# Side-chain swaps in a nanobody against a DUF5333 protein

The target is a DUF5333 domain-containing protein from Rhodobacterales.

Target sequence: MFRLTQIALALSLTVTAGMAQALPPLGDNPRVRAEFLSAAVGDEIRKNCPTISARFFRVMARAKELEDYALSLGYTKDDITRMRKDPANKAELKRLRDTYLAQNGVTPGDAESYCRLGLAEIEKNSLTGWLLRAN

Starting nanobody, numbered sequentially along the chain: QVQLVETGGGSVQAGDSLTLSCAASERPTSNNTLGWYRQVPGKEREPVAALQVINDSTNYADSVEGRFTISRDNAKNTMYLRMSSLKPEDTAVYYCAAHVPDTLPWWETYWGQGTQVTVSS

The two are predicted to dock like this:
């Protein structure tokens, strides 16, 4: 009844299940990191440039798409919450955001430098710029 | 934890106006975004209107733009949704929300319990 082929299929299923248990930390996912960075840069721009605001419903739609992406990879909503609230992930995102801002000519306390970056991002239609609106 | 309570829902006729109120337990900070959402049974909750506290910038869903106005009264910690020219398609449970930044870009969202709006032909 149980032939070598059935035993091999059972072993294959076991290996597949074992591989599914070893999901990498969601905070290391390249798409998650890139999209978080874009949103964090955009949020800093809208807070410091009075003539730029967020396209908030685009922000929400993109966050939903990213959540669905994580779910499609096998992460749970609890995994997503844990990744968001991890102090190490928060600190790294802030460092990456501040590095990007500095590399692109932003000076803390100088609203005009934030506005220049925001307008440049909008003009080139980067993900950051797609989330923003100039007034 | 921000607590939100909606009032002002009810049954009205098409073409009528209705104003929803949302009382908040805490004064919003400049980084917050305030919002109204609605949900029809069997569908996902959808955005209706949002207001960015820092400069009162607003966003509206296409289906309500020109008919609905989001506003706030900072002294009362209250947000409003003024709905005019109501249509049967506006029938839903309406929720207010406060989007409070935690670690960007992920916002903590606090929801009210919801208030029913029913628009009859």
């Amino acid at each position: 009844m149980f032939r070598l082929t059935q035993i091999a299929l059972a072993l294959s299923l076991t290996v597949t299940a074992g591989m599914a248990q070893a999901l990498p930390p969601l905070g290391d996912n390249p798409r998650v990191r890139a999209e978080f960075l874009s949103a964090a840069v955009g949020d800093e721009i809208r807070k410091n440039c009075p003539t730029i605001s967020a396209r908030f419903f685009r922000v929400m739609a993109r966050a939903k798409e990213l959540e669905d992406y994580a779910l499609s990879l096998g992460y749970t909503k609890d995994d997503i919450t844990r990744m968001r609230k991890d102090p190490a992930n928060k600190a790294e995102l802030k460092r990456l955001r501040d590095t990007y801002l500095a590399q692109n000519g932003v000076t803390p306390g100088d609203a005009e430098s934030y506005c220049r970056l925001g307008l440049a991002e909008i003009e080139k239609n980067s993900l950051t710029g797609w989330l923003l609106r100039a007034n | 934890q921000v607590q939100l309570v909606e009032t002002g829902g009810g049954s009205v006729q098409a073409g009528d106006s209705l104003t929803l109120s949302c009382a908040a337990s805490e004064r919003p900070t400049s980084n917050n975004t305030l919002g109204w959402y609605r949900q029809v049974p069997g569908k996902e909750r959808e955005p209706v209107a949002a207001l960015q506290v820092i400069n009162d910038s607003t966003n509206y869903a296409d289906s309500v733009e020109g008919r609905f106005t989001i506003s706030r009264d900072n002294a009362k910690n209250t947000m409003y949704l003024r709905m005019s020219s109501l249509k049967p398609e506006d029938t839903a449970v309406y929720y207010c929300a406060a989007h409070v930044p935690d670690t960007l870009p992920w916002w903590e969202t606090y929801w009210g319990q919801g208030t029913q709006v029913t628009v009859s032909s």

All structures here are modeled, and every effect on binding is a prediction drawn from them.

## Trial 1: N31Q+T33A

Predicted affinity for the target decreases after N31Q+T33A in CDR1, with the starting design as the incumbent. Like N31, Q31 forms a backbone hydrogen bond to target R46 and rests against target K47. A33 still meets target F56, but framework Y37 loses contact with target M60. Alanine may cover the aromatic ring less well than threonine, although the two swaps cannot be judged separately.

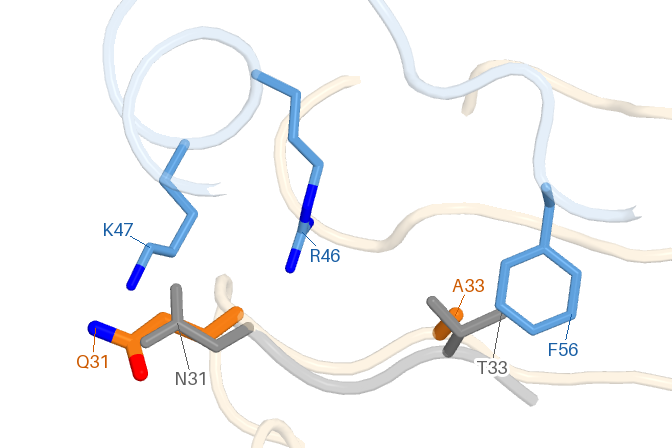
N31Q+T33A near target R46, K47 and F56, with old side chains in gray, new ones in orange and target residues in blue. Dashes in these pictures mark polar contacts in a single prediction; the text counts only contacts that most of the models share.

## Trial 2: D102N

With D102N in CDR3, binding would probably be unaffected. The neutral amide gives up the aspartate's salt bridge and only grazes its partner, target K90, while binder W107 loses contact with target F56. The charge pair apparently contributes little, perhaps because water competes for it. The incumbent stays.

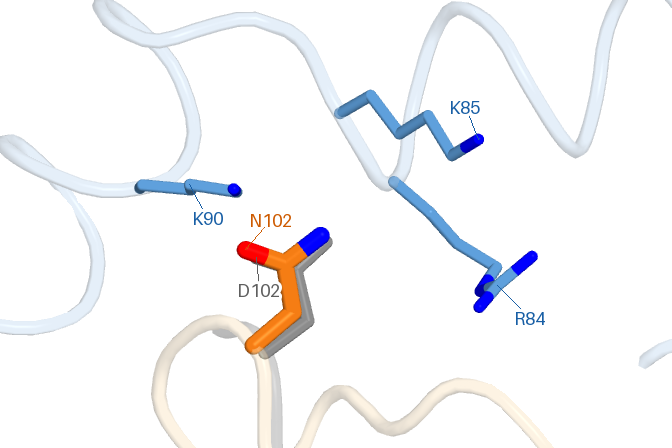
D102N with target R84, K85 and K90.

## Trial 3: T58R+L104V

The complex bearing T58R+L104V is likely no tighter or looser than the incumbent's. In CDR2, position 58 bonds to target R133 through its backbone, which arginine supplies just as threonine does. In CDR3, the shorter valine keeps leucine's contact with target D43. Preserved contacts fit the unchanged prediction, and neither swap is retained.

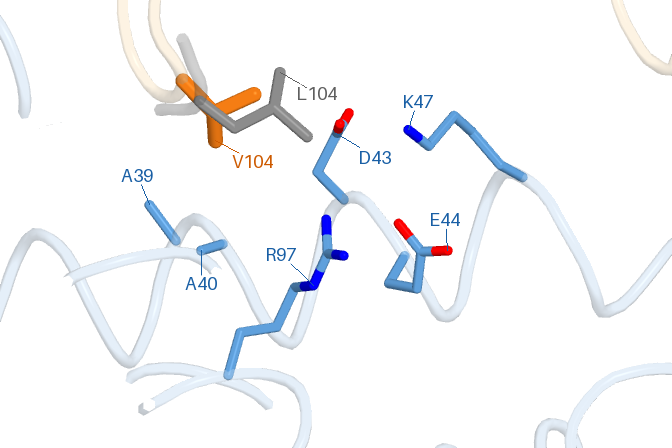
L104V with target A39, A40, D43, E44, K47 and R97.

## Trial 4: A50W

The A50W variant is predicted to perform far worse against the target than the incumbent. In CDR2, A50 lies against target F56 and F57, and tryptophan extends this contact to target M60. However, binder Y37, P47 and Q52 lose their packing against target M60, F57 and A54, respectively. The indole suits this hydrophobic patch chemically, but it seems too large and probably forces its neighbors away.

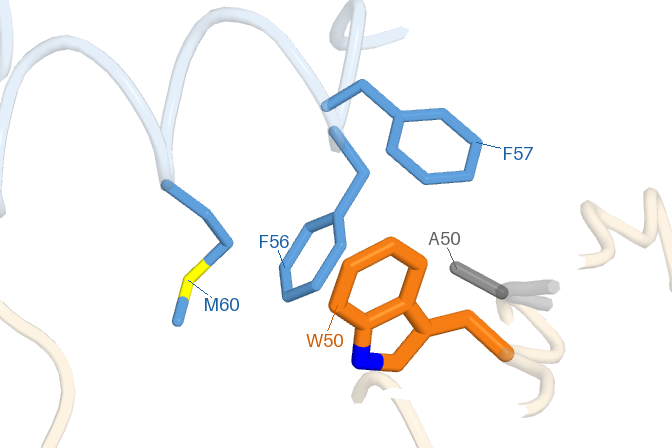
A50W with target F56, F57 and M60.

## Trial 5: N55S

Relative to the incumbent, computed affinity increases following N55S. This CDR2 position sits at the edge of the interface, where asparagine only brushes target P50, I52, S53 and N135, and serine brushes S53 alone. These faint contacts do not explain the gain, though a smaller side chain may let the loop settle more easily. The N55S variant becomes the incumbent.

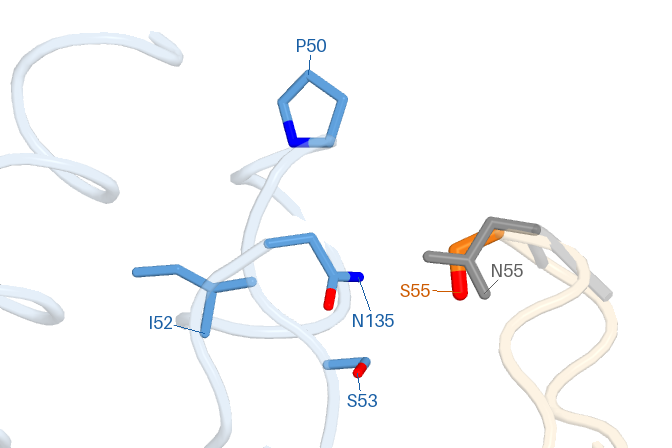
N55S with target P50, I52, S53 and N135.

## Trial 6: S57N+L104F

Making S57N+L104F would probably compromise binding. In CDR2, N57 keeps serine's hydrogen bonds to target S53 and R133 and also presses against S53. In CDR3, F104 retains leucine's contacts with target A39 and D43, reaches target V59 and A63, and adds a backbone hydrogen bond to D43. The added contacts leave the decline unexplained. Either larger side chain could introduce strain, and both are discarded.

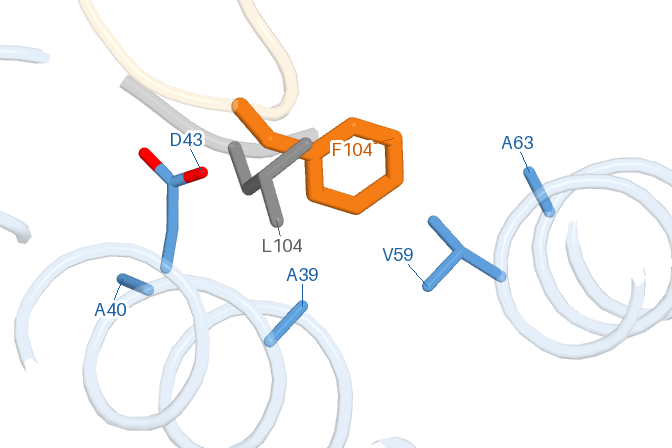
L104F with target A39, A40, D43, V59 and A63.

## Trial 7: L104I+W107R

With L104I+W107R in CDR3, the complex is likely about as tight as with the incumbent. Isoleucine meets target A39 and D43 as leucine does. W107 lies against target F56, V59 and M60 and forms a backbone hydrogen bond to target R84, whereas arginine merely skims these residues. Binder N31 also loses contact with target K47. The tryptophan's packing thus appears dispensable, unless I104 compensates for it. The incumbent is unchanged.

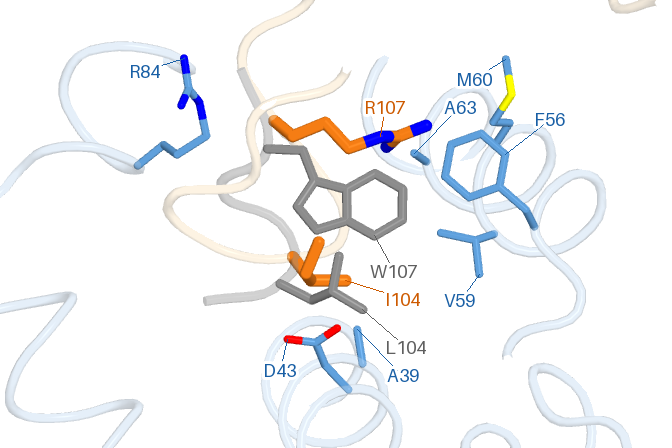
L104I+W107R with target A39, D43, F56, V59, M60, A63 and R84.

## Trial 8: T33I+P105F

Against the target, the T33I+P105F variant is expected to outperform the incumbent. In CDR1, isoleucine keeps threonine's contact with target F56 and extends to target R46. In CDR3, P105 touches only target F36, whereas phenylalanine nestles among target E35, F36, A39, V59, R62, A63, L66 and L131. The ring appears to fill a largely hydrophobic pocket between helices that proline leaves open.

Nearby, binder T103 gains contact with target A40, and binder L104 with target G42 and A54. Binder A50 and W106 lose contact with target F56 and F36, respectively, and binder E108 loses its salt bridge to target R84. Greater nonpolar burial plausibly outweighs these losses, but the gain belongs to the pair, and both swaps enter the incumbent.

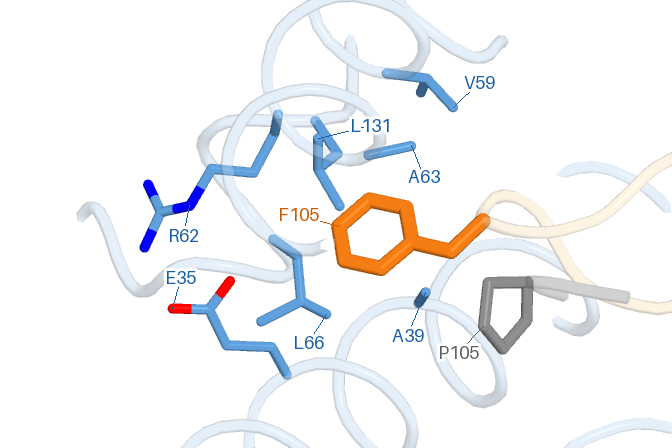
P105F with target E35, A39, V59, R62, A63, L66 and L131.

## Trial 9: W106Y

Modeled affinity is maintained at the incumbent's level after W106Y. Tyrosine leans on target R84 just as tryptophan does, and binder A50 regains contact with target F56. The two aromatic side chains seem interchangeable at this CDR3 position, and the swap is not adopted.

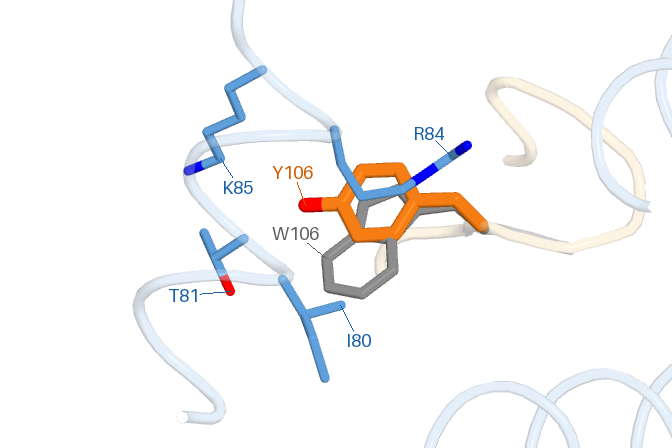
W106Y with target I80, T81, R84 and K85.

## Trial 10: W107F

If W107F were made, binding would probably stay much the same. Tryptophan spans target F56, V59, M60 and A63, while the smaller phenylalanine reaches only F56. As in trial 7, reduced packing here carries no evident cost, which suggests that this position adds little. The incumbent keeps W107.

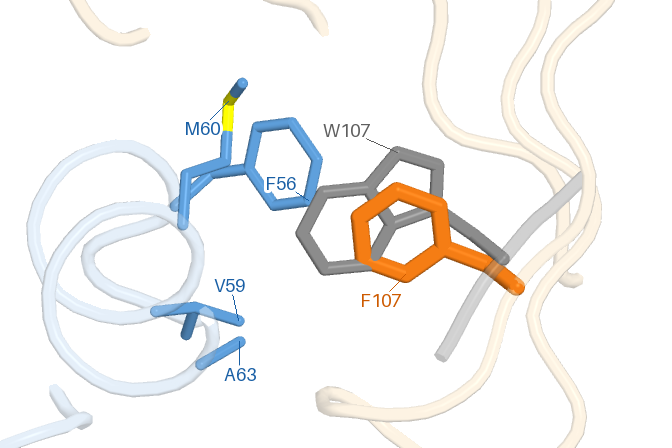
W107F with target F56, V59, M60 and A63.

## Trial 11: W106S

The binder bearing W106S likely forms a tighter complex than the incumbent does. Serine replaces the indole's packing against target R84 with a hydrogen bond to the same residue. Since tyrosine also packs there and brings no gain, a small polar group may suit this arginine better than an aromatic ring, through the new bond or reduced bulk. W106S is carried forward.

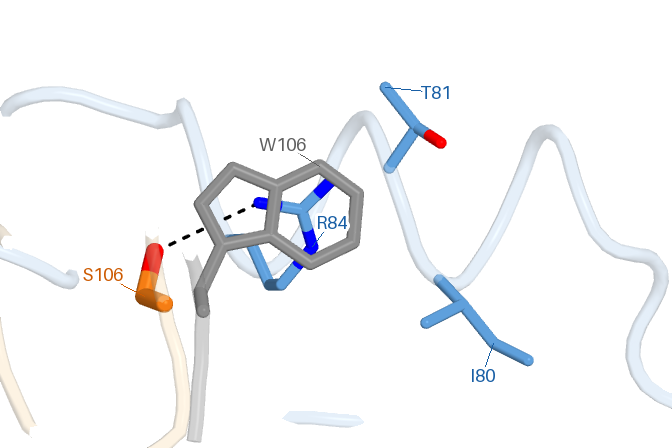
W106S with target I80, T81 and R84.

## Trial 12: I33R

In the prediction, the I33R variant performs far worse than the incumbent. Isoleucine offers a neutral surface to target R46 and F56. Arginine still meets F56 but places a positive charge close to R46, making repulsion the likely cause.

The surrounding contacts also shift. Binder W107 leaves target M60 and A63, and binder A50 moves from target F57 to F56. Binder P47 gains contact with target M60, and binder N59 bonds to the backbone of target F56, but these additions do not offset the predicted loss.

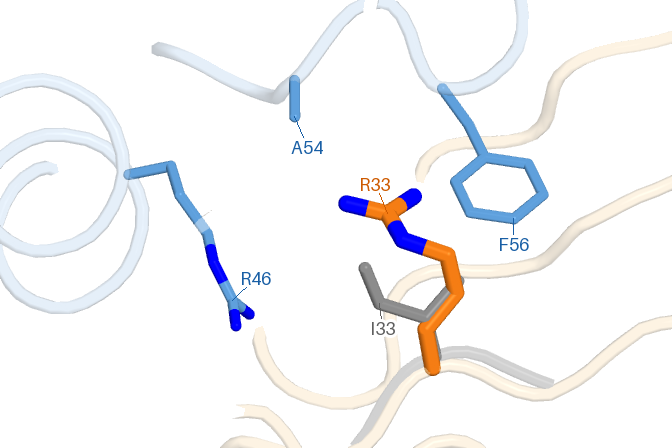
I33R with target R46, A54 and F56.

## Trial 13: N59E

Following N59E in CDR2, predicted affinity remains level with the incumbent's. Glutamate keeps asparagine's contact with target F57, reaches target R55 and accepts hydrogen bonds from the backbone of target F56 and F57. Framework P47 also picks up target M60. The cost of stripping water from a carboxylate may cancel these gains, and N59 stays.

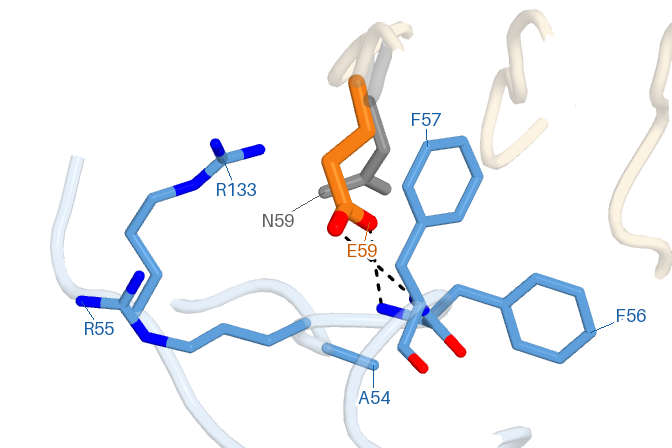
N59E with target A54, R55, F56, F57 and R133.

## Trial 14: N59E+W107F

Combining the two swaps as N59E+W107F would probably leave binding unaltered. E59 repeats the packing and hydrogen bonds of trial 13, while position 107 trades target V59, M60 and A63 for F56. Binder P47 again gains target M60, and binder A50 loses target F57. The swaps show no sign of reinforcing each other, and the incumbent stands.

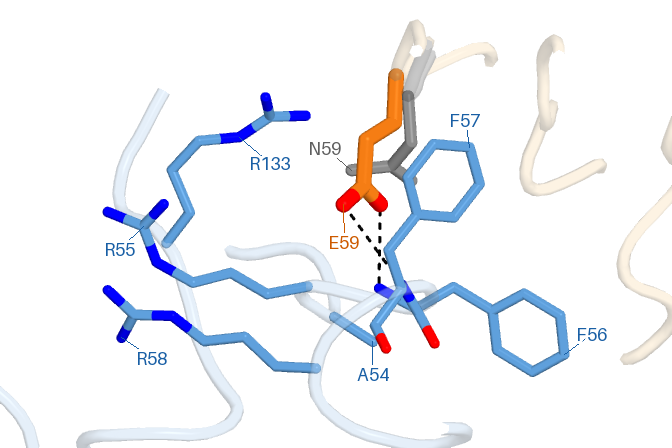
N59E with target A54, R55, F56, F57, R58 and R133.

## Trial 15: W107F

With W107F alone, now in the S106 background, the complex is likely as tight as the incumbent's. Phenylalanine again contacts target F56 in place of V59, M60 and A63, and binder S106 loses its hydrogen bond to target R84. This suggests that the bond alone does not account for the benefit of W106S. The swap is not retained.

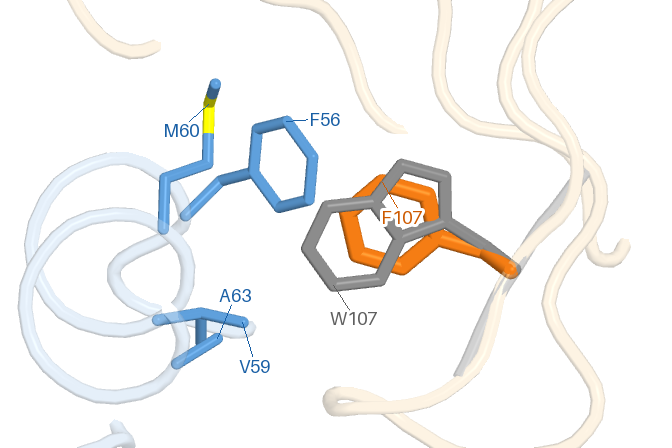
W107F with target F56, V59, M60 and A63.

## Final design and target preferences

The best design carries T33I+N55S+P105F+W106S. It is predicted to bind far better than the starting nanobody, and its interface is modeled with confidence.

Final sequence: QVQLVETGGGSVQAGDSLTLSCAASERPTSNNILGWYRQVPGKEREPVAALQVISDSTNYADSVEGRFTISRDNAKNTMYLRMSSLKPEDTAVYYCAAHVPDTLFSWETYWGQGTQVTVSS

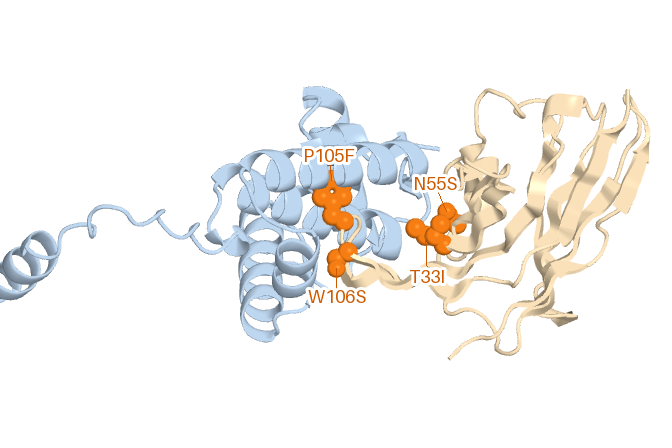
The final complex, with the target in pale blue, the binder in pale orange and side chains that differ from the start as orange spheres.

The predictions favor nonpolar coverage of two target regions. Binder I33, Y37, P47, A50, N59 and H99 cover the patch formed by target F56, F57 and M60, while binder F105 occupies the pocket lined by target F36, A39, V59, A63, L66 and L131. An aliphatic residue at 33 and an aromatic one at 105 are favored as a pair, with alanine at 50 and a medium-sized aliphatic residue at 104.

Around this core, binder N31, Q52, S57 and T58 supply hydrogen bonds to target R46, A54, S53 and R133, and binder E108 pairs with target K85. Small polar serine is preferred at binder positions 55 and 106. Positions 59 and 107 tolerate the swaps tried, and the salt bridge from binder D102 to target K90 appears optional.

The models argue most strongly against a bulky side chain at binder position 50 and a positive charge at 33, beside target R46. They also disfavor the pairs N31Q+T33A and S57N+L104F. Added contacts alone are a poor guide on this target, where the predictions seem to reward bulk only if there is room to receive it.